# Reading a nanobody's interface with 4-chlorobenzoate–CoA ligase

The starting design is a 126-residue nanobody that lays its CDR3 loop along a strand of 4-chlorobenzoate–CoA ligase from Micrococcales, while CDR2 reaches the end of the target chain. All structures and binding effects here are predicted by computer, not measured in a lab.

Target sequence: MNVSPDAVEHVLADVDGVAEACVVGLPDDEWGQSVTAVLVLRPGATAPTLATVRAAVAGRLGAPSAPRGVVVVGSLPLRGPGKPDRSAVAVLARDLLAH

Starting design: EVQLQASGGGLVQAGGSLRLSCAASGRGSGKYLRAWFRQAPGKEREFVTAIKISSGRTSYTDSVKGRFTISRDNAKNTVYLEMNSLKPEDTAVYYCATSDIRIDFSILNPNFLNYWGQGTQVTVSS

The two are predicted to dock like this:
Amino acid sequence: MNVSPDAVEHVLADVDGVAEACVVGLPDDEWGQSVTAVLVLRPGATAPTLATVRAAVAGRLGAPSAPRGVVVVGSLPLRGPGKPDRSAVAVLARDLLAH
Amino acid sequence: EVQLQASGGGLVQAGGSLRLSCAASGRGSGKYLRAWFRQAPGKEREFVTAIKISSGRTSYTDSVKGRFTISRDNAKNTVYLEMNSLKPEDTAVYYCATSDIRIDFSILNPNFLNYWGQGTQVTVSS
Repeated sequence: MNVSPDAVEHVLADVDGVAEACVVGLPDDEWGQSVTAVLVLRPGATAPTLATVRAAVAGRLGAPSAPRGVVVVGSLPLRGPGKPDRSAVAVLARDLLAH
Repeated sequence: EVQLQASGGGLVQAGGSLRLSCAASGRGSGKYLRAWFRQAPGKEREFVTAIKISSGRTSYTDSVKGRFTISRDNAKNTVYLEMNSLKPEDTAVYYCATSDIRIDFSILNPNFLNYWGQGTQVTVSS
């Protein structure tokens, strides 16, 4: 998959209700490994549907860039101020899959 | 598109029991979680219980712990809510809900769920 996580994250930051976004690869029953958007929402926001997320990304970056999954979490692990730790986010999201 | 069918509501005396069912159909049918919410007249919809479909892990709001039990039958794509020792304050429309995205159980709320059943009325008389 030739997907730029940074490009996808930039698009996702513009989706209504999304405060933070981090794109990771996670196990998927259908695809084996899939691009997943891990999102933190603004207080009081409605979670986007998978279709909304996919349409936003596909519209700006093309369909191959669109995530196959979405995970909503309370916060993203950071490596520095305002900088998500992509490895730690992948671990967090994988743990949500298991439990 | 996921479709949810909730059933099993009714009128029962305080101290009585009911069993609610939530059957799911359609693509991606409840593969991550199934949750029950309830809404009493004049109140906001509130969380009751949820189950993770794959692991069976459950969560309950404090007021129902020990009285309500959520369970799953993955072969039927159906979740059950056994309600025992019912109280008048349990009177509400009970809604079954799910999502096509994963949600951390620690932050689960109605705004994060994409698919809702029609609801089933539970009335507990004193």

Residues are numbered sequentially along each chain, not by an antibody scheme. The binder's Arg102 and Asp104 pair backbone to backbone with the target strand at Val70 and Val72. Other CDR3 residues meet the target's Ala47–Thr49 loop and the helix residue Leu50. Each candidate is built on the current lead, the best design so far, and compared with it.

## CDR3 along the strand and loop

The binder's Ile107 rests on the target's Val72, Val73 and Gly74. With the swap I107Q, does the nanobody hold on as well as before?

Result: No, it is predicted to hold on less well. Gln107 reaches the same residues, but a polar amide probably suits this greasy patch less. The binder's Lys52 also loses its hydrogen bond to the target's Leu96.

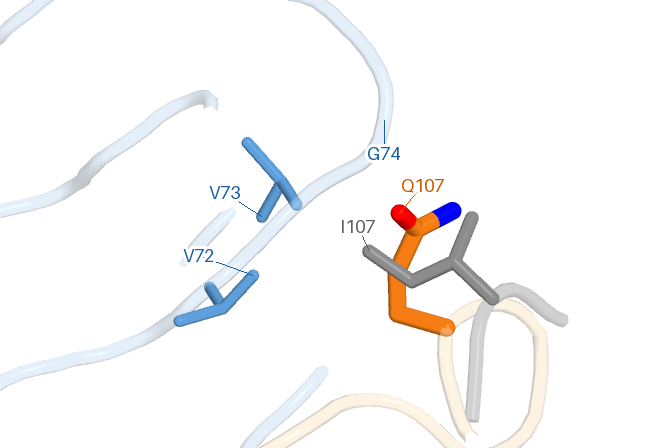
I107Q beside the target's Val72, Val73 and Gly74, with the old side chain gray, the new one orange and target residues blue. These views use one predicted model apiece and draw its polar contacts as dashes; the description keeps to bonds found in a majority of the models.

The binder's Asp100 lies against the target's Leu50 and hydrogen-bonds to its backbone. Where does D100G land relative to the current lead?

Result: Far below it in predicted binding. Gly100 makes no lasting contact with the target. With the side chain gone, the hydrogen bond goes too, and the loop may become floppier.

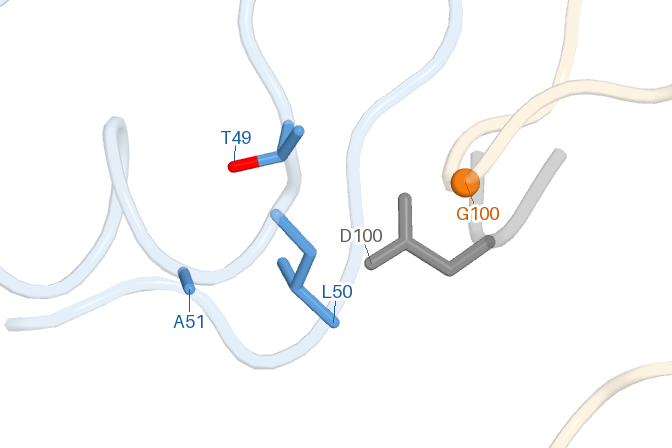
D100G near the target's Thr49, Leu50 and Ala51.

D100L puts a hydrophobic side chain at that same Leu50 contact. Would it be worth keeping?

Result: No, predicted binding declines steeply. Leu100 also finds no stable contact. Since neither glycine nor a similarly sized nonpolar group can stand in, the site probably needs aspartate's ability to accept a backbone hydrogen bond.

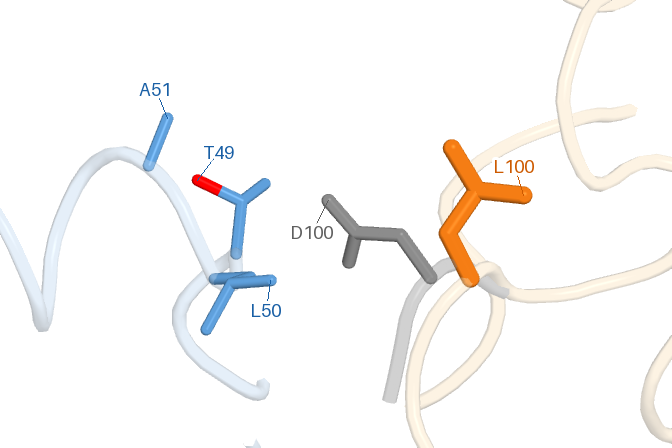
D100L near the target's Thr49, Leu50 and Ala51.

Next door, the binder's Ile101 nestles against the target's Leu50 and Val70. Does the I101V variant grip as well?

Result: No, its modelled grip is weaker. Val101 keeps both partners, but with one carbon fewer it may fill the space less snugly.

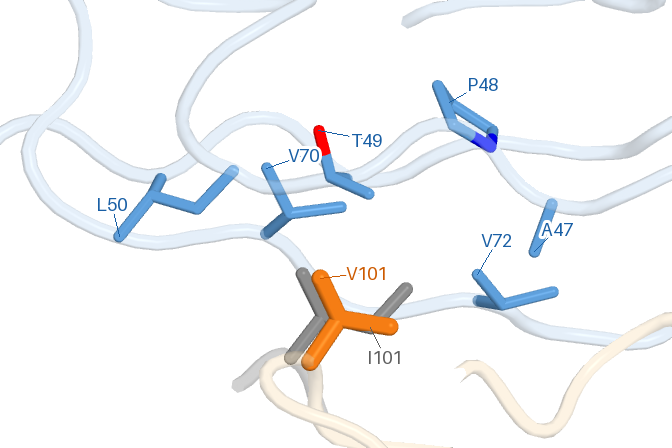
I101V among target residues including Leu50, Val70 and Val72.

The binder's Asp104 pairs with the backbone of the target's Val72 and leans on Leu96. Where does D104S land?

Result: Below the current lead, by prediction. Ser104 only grazes those residues, and the binder's Lys52 loses its bond to Leu96. Serine has the same backbone atoms, so the aspartate side chain may be helping to hold them in position.

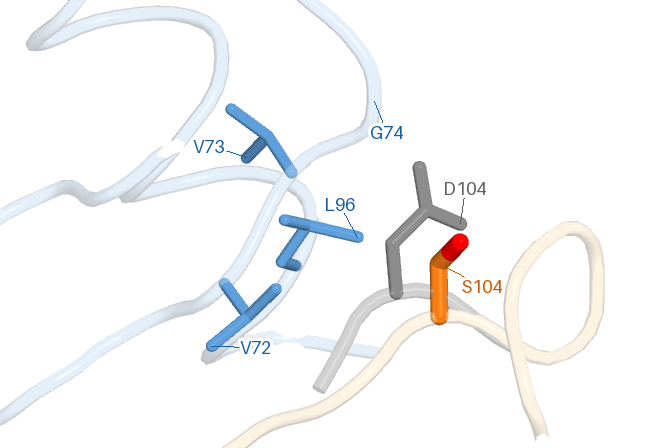
D104S with the target's Val72, Val73, Gly74 and Leu96.

The binder's Phe112 covers the target's Leu41, Ala47 and Val72. Would F112N be worth adopting?

Result: No, computed binding falls sharply. Asn112 merely brushes Leu41 and Ala47, and the binder's Ile107 slips off the target's Gly74. In this version of the loop, a small amide apparently cannot make up for the ring's nonpolar packing.

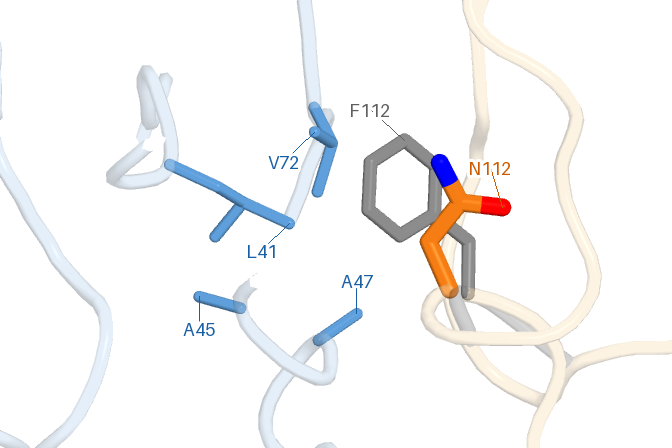
F112N with the target's Leu41, Ala45, Ala47 and Val72.

## CDR2 at the target's tail

The binder's Arg57 hydrogen-bonds to the backbone of the target's last residue, His99. Does R57T hold on as well?

Result: Yes, about as well in the prediction. Thr57 hardly reaches His99, and the bond from the binder's Lys52 to the target's Leu96 disappears, so these contacts seem to matter little. The starting design remains the lead.

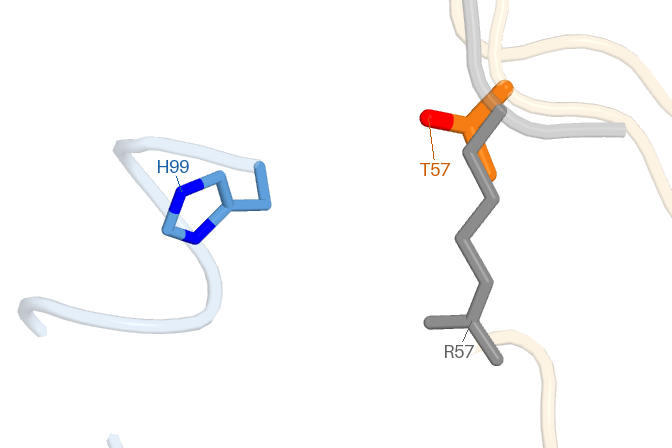
R57T beside the target's His99.

## The flank and middle of CDR3

The binder's Asn114 sits against the target's Thr49. Where does N114Q land relative to the current lead?

Result: Above it in predicted binding, so this candidate takes over. Gln114 stays on Thr49 and adds hydrogen bonds to the backbone of the target's Ala47 and Pro48. The extra methylene probably brings its amide within reach of the loop.

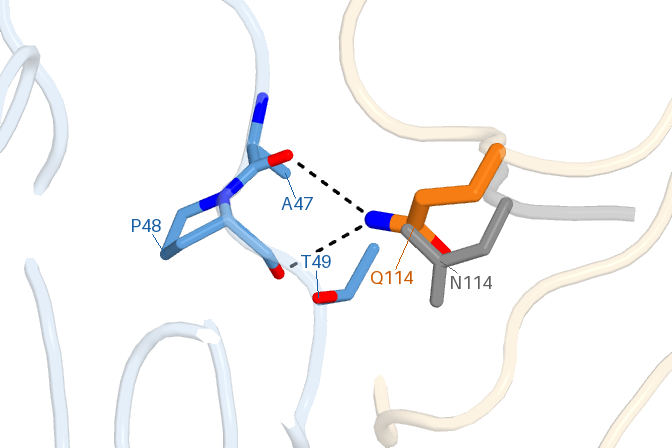
N114Q with the target's Ala47, Pro48 and Thr49.

The binder's Arg102 pairs with the backbone of the target's Val70 and Val72 and lies across Val71 and Leu97. Would R102F be worth keeping?

Result: Yes, predicted binding improves, and the swap joins N114Q in the lead. Phe102 preserves those contacts and adds the target's Leu96. The binder's Tyr32 now meets Leu97, although its Phe112 leaves Val72. An aromatic ring likely suits this cluster of valine and leucines better than a charged side chain.

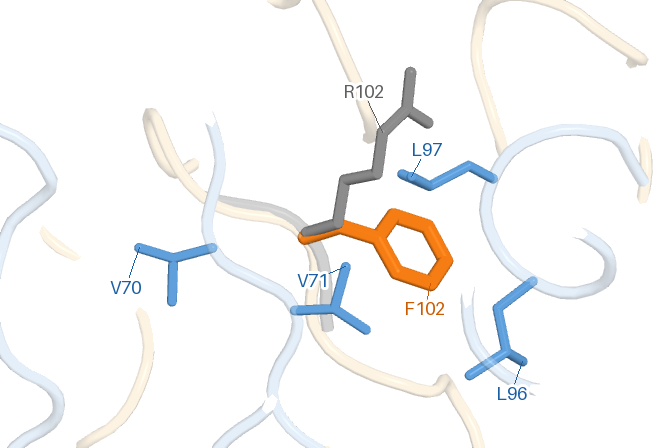
R102F with the target's Val70, Val71, Leu96 and Leu97.

## Around the target's helices

In the current lead, the binder's Lys52 hydrogen-bonds to the backbone of the target's Leu96 and Leu97 and touches Leu97 and His99. Does K52L hold on as well?

Result: Yes, predicted binding is about the same, and the lead keeps its lysine. Leu52 only skims Leu96 and His99, and the binder's Asn111 loses touch with the target's Ala45. Lysine's bonds may be exposed enough that water replaces them at little cost.

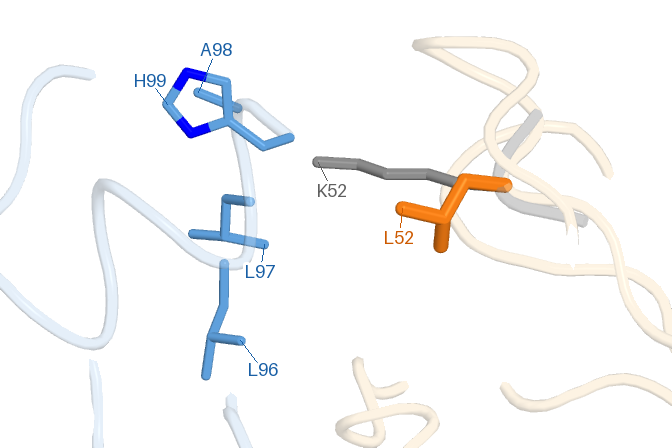
K52L beside the target's Leu96, Leu97, Ala98 and His99.

The binder's Ile101 still spans the target's Leu50 and Val70. Where does I101T land?

Result: Below the current lead in modelled binding. Thr101 keeps Val70 but loses Leu50, and the binder's Asn111 lets go of the target's Gly44 and Ala45. A shorter, hydroxyl-bearing side chain is probably a poor match for this nonpolar spot.

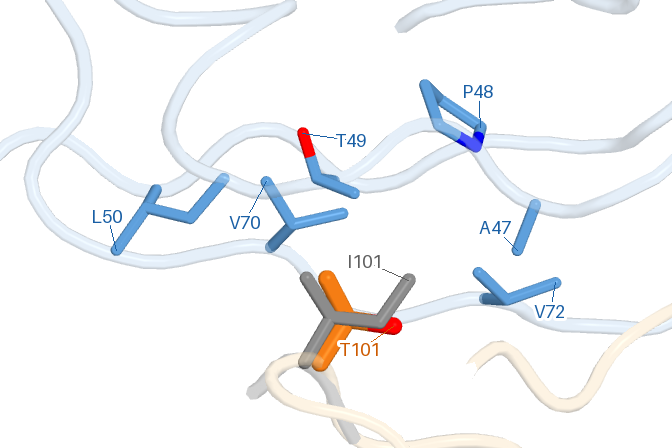
I101T among target residues including Leu50, Val70 and Val72.

## The edges of the interface

The binder's Leu113 has no lasting contact with the target. Would L113M be worth adopting?

Result: Yes, predicted binding improves, and the swap is carried forward. Met113 stays clear of the target too, while the binder's Asn111 loses the target's Ala45 and Gln114 loses its bond to Pro48. The contacts do not explain this gain.

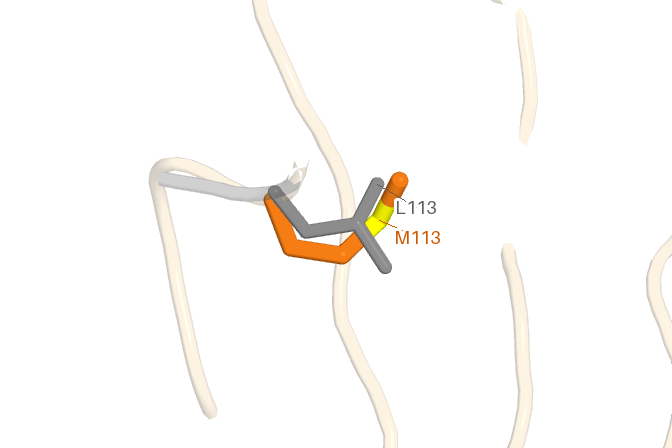
L113M, with no target residue close enough to be drawn.

In CDR2, the binder's Ser55 hydrogen-bonds to the backbone of the target's His99. Does S55R hold on as well?

Result: Yes, roughly as well by prediction, so the lead is unchanged. Arg55 gives up that bond and just brushes the target's Ala98. Once again, the tail appears tolerant.

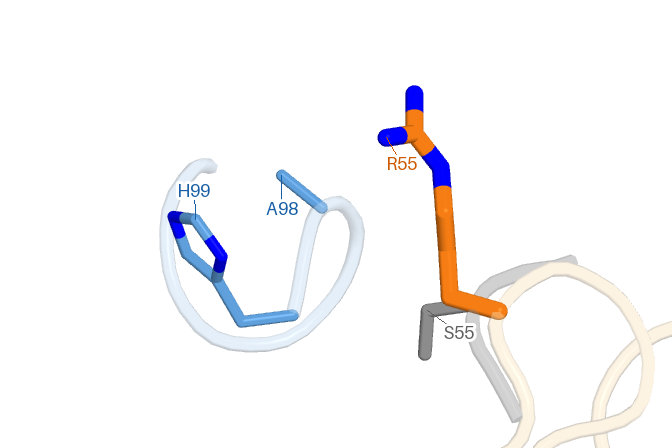
S55R beside the target's Ala98 and His99.

## Position 101 and other sites

One candidate combines R57G, I101D and N111S. In the lead, the binder's Arg57 touches the target's His99, Ile101 meets Leu50 and Val70, and Asn111 pairs with the backbone of Ala47. Where does the trio land?

Result: Far below the lead in the prediction, with no reliable bound arrangement from which to read contacts. A charge pushed between Leu50 and Val70 is a plausible cause, but the effects of the three swaps cannot be separated.

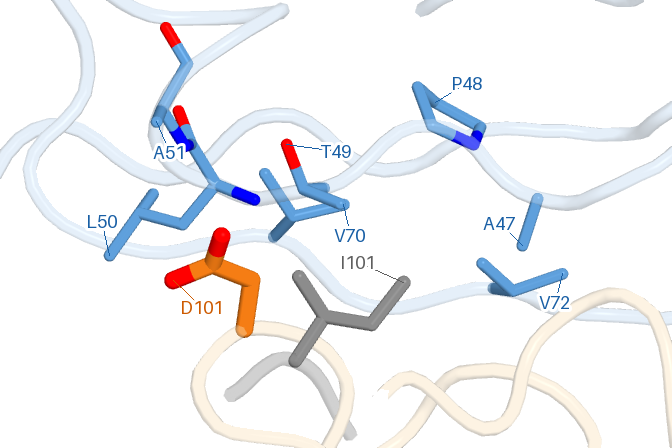
I101D laid onto the earlier design's pose, near target residues including Leu50 and Val70.

I101V returns, now on a lead carrying N114Q, R102F and L113M, with the binder's Ile101 still against the target's Leu50 and Val70. Would it be worth keeping here?

Result: No, predicted binding declines again. Val101 retains both partners, and the binder's Gln114 gains a bond to the target's Ala47. However, the binder's Tyr32 and Asp100 stop pressing on Leu97 and Leu50, respectively, which suggests looser packing.

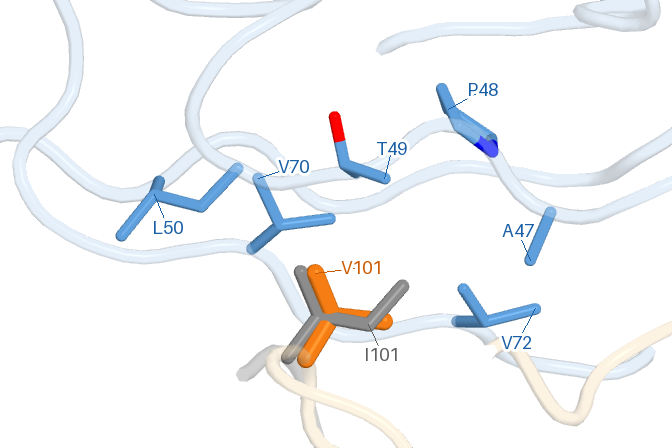
I101V among target residues including Leu50, Val70 and Val72.

Another candidate joins I101V with F105L and F112N. In the lead, the binder's Ile101 meets the target's Leu50 and Val70, Phe105 has no stable target contact, and Phe112 covers Leu41 and Ala47. Does this variant hold on as well?

Result: Yes, and it is predicted to hold on even better, making it the new lead. Val101 keeps its partners and Leu105 stays off the target. Asn112 now pairs with the backbone of the target's Ala47, the binder's Asn111 pairs with Thr46 and touches Gly44, and Asp100 meets Thr49. Packing is lost between the binder's Tyr32, Asp100 and Phe102 and the target's Leu97, Leu50 and Val71, respectively.

The loop may have settled into a different fit. I101V and F112N each hurt alone, the latter on the starting design, and F105L is never tried alone, so the credit belongs to the combination.

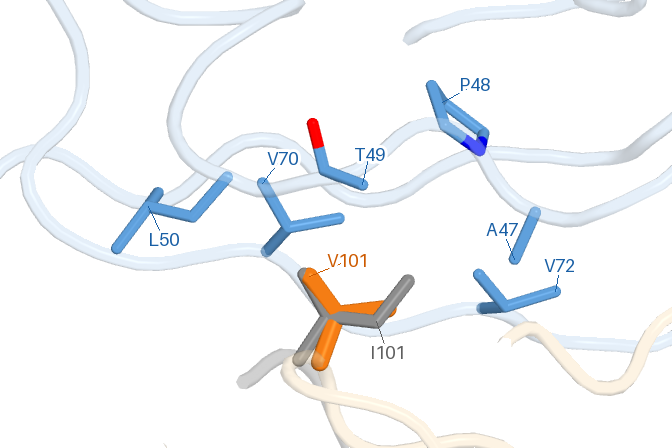
I101V, one of this candidate's three swaps, near target residues including Leu50 and Val70.

## What the target wants

That last candidate is the best overall, carrying I101V, R102F, F105L, F112N, L113M and N114Q. Its predicted binding is far better than the starting design's, and its interface is modelled with confidence.

Final design: EVQLQASGGGLVQAGGSLRLSCAASGRGSGKYLRAWFRQAPGKEREFVTAIKISSGRTSYTDSVKGRFTISRDNAKNTVYLEMNSLKPEDTAVYYCATSDVFIDLSILNPNNMQYWGQGTQVTVSS

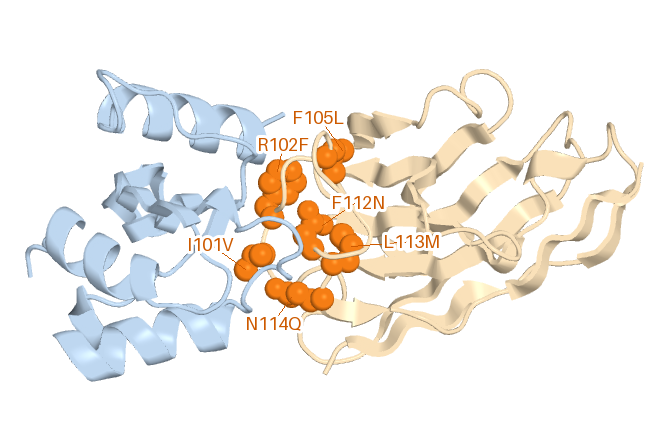
The final complex, with the target pale blue, the binder pale orange and side chains that differ from the start as orange spheres.

The predictions favor a CDR3 that pairs with the target's backbone at Val70 and Val72 and covers the nonpolar surface nearby. On the binder, that means an aromatic ring at 102 against the target's Leu96 and Leu97, isoleucine at 107, and a branched hydrophobic residue at 101. Isoleucine beats valine there when nothing else changes.

Polar side chains are favored at particular backbone contacts: aspartate at 100 for the target's Leu50, aspartate at 104 by the strand, and glutamine at 114 for the Ala47–Pro48 loop. Methionine at 113 helps for unclear reasons, while CDR2 positions 52, 55 and 57 each tolerate the single swap tried.

The predictions argue against removing either aspartate, putting polar groups at 101 or 107, or trading away Phe112 on its own. Asparagine succeeds there only alongside other changes, in a loop that pairs with the target's Thr46 and Ala47.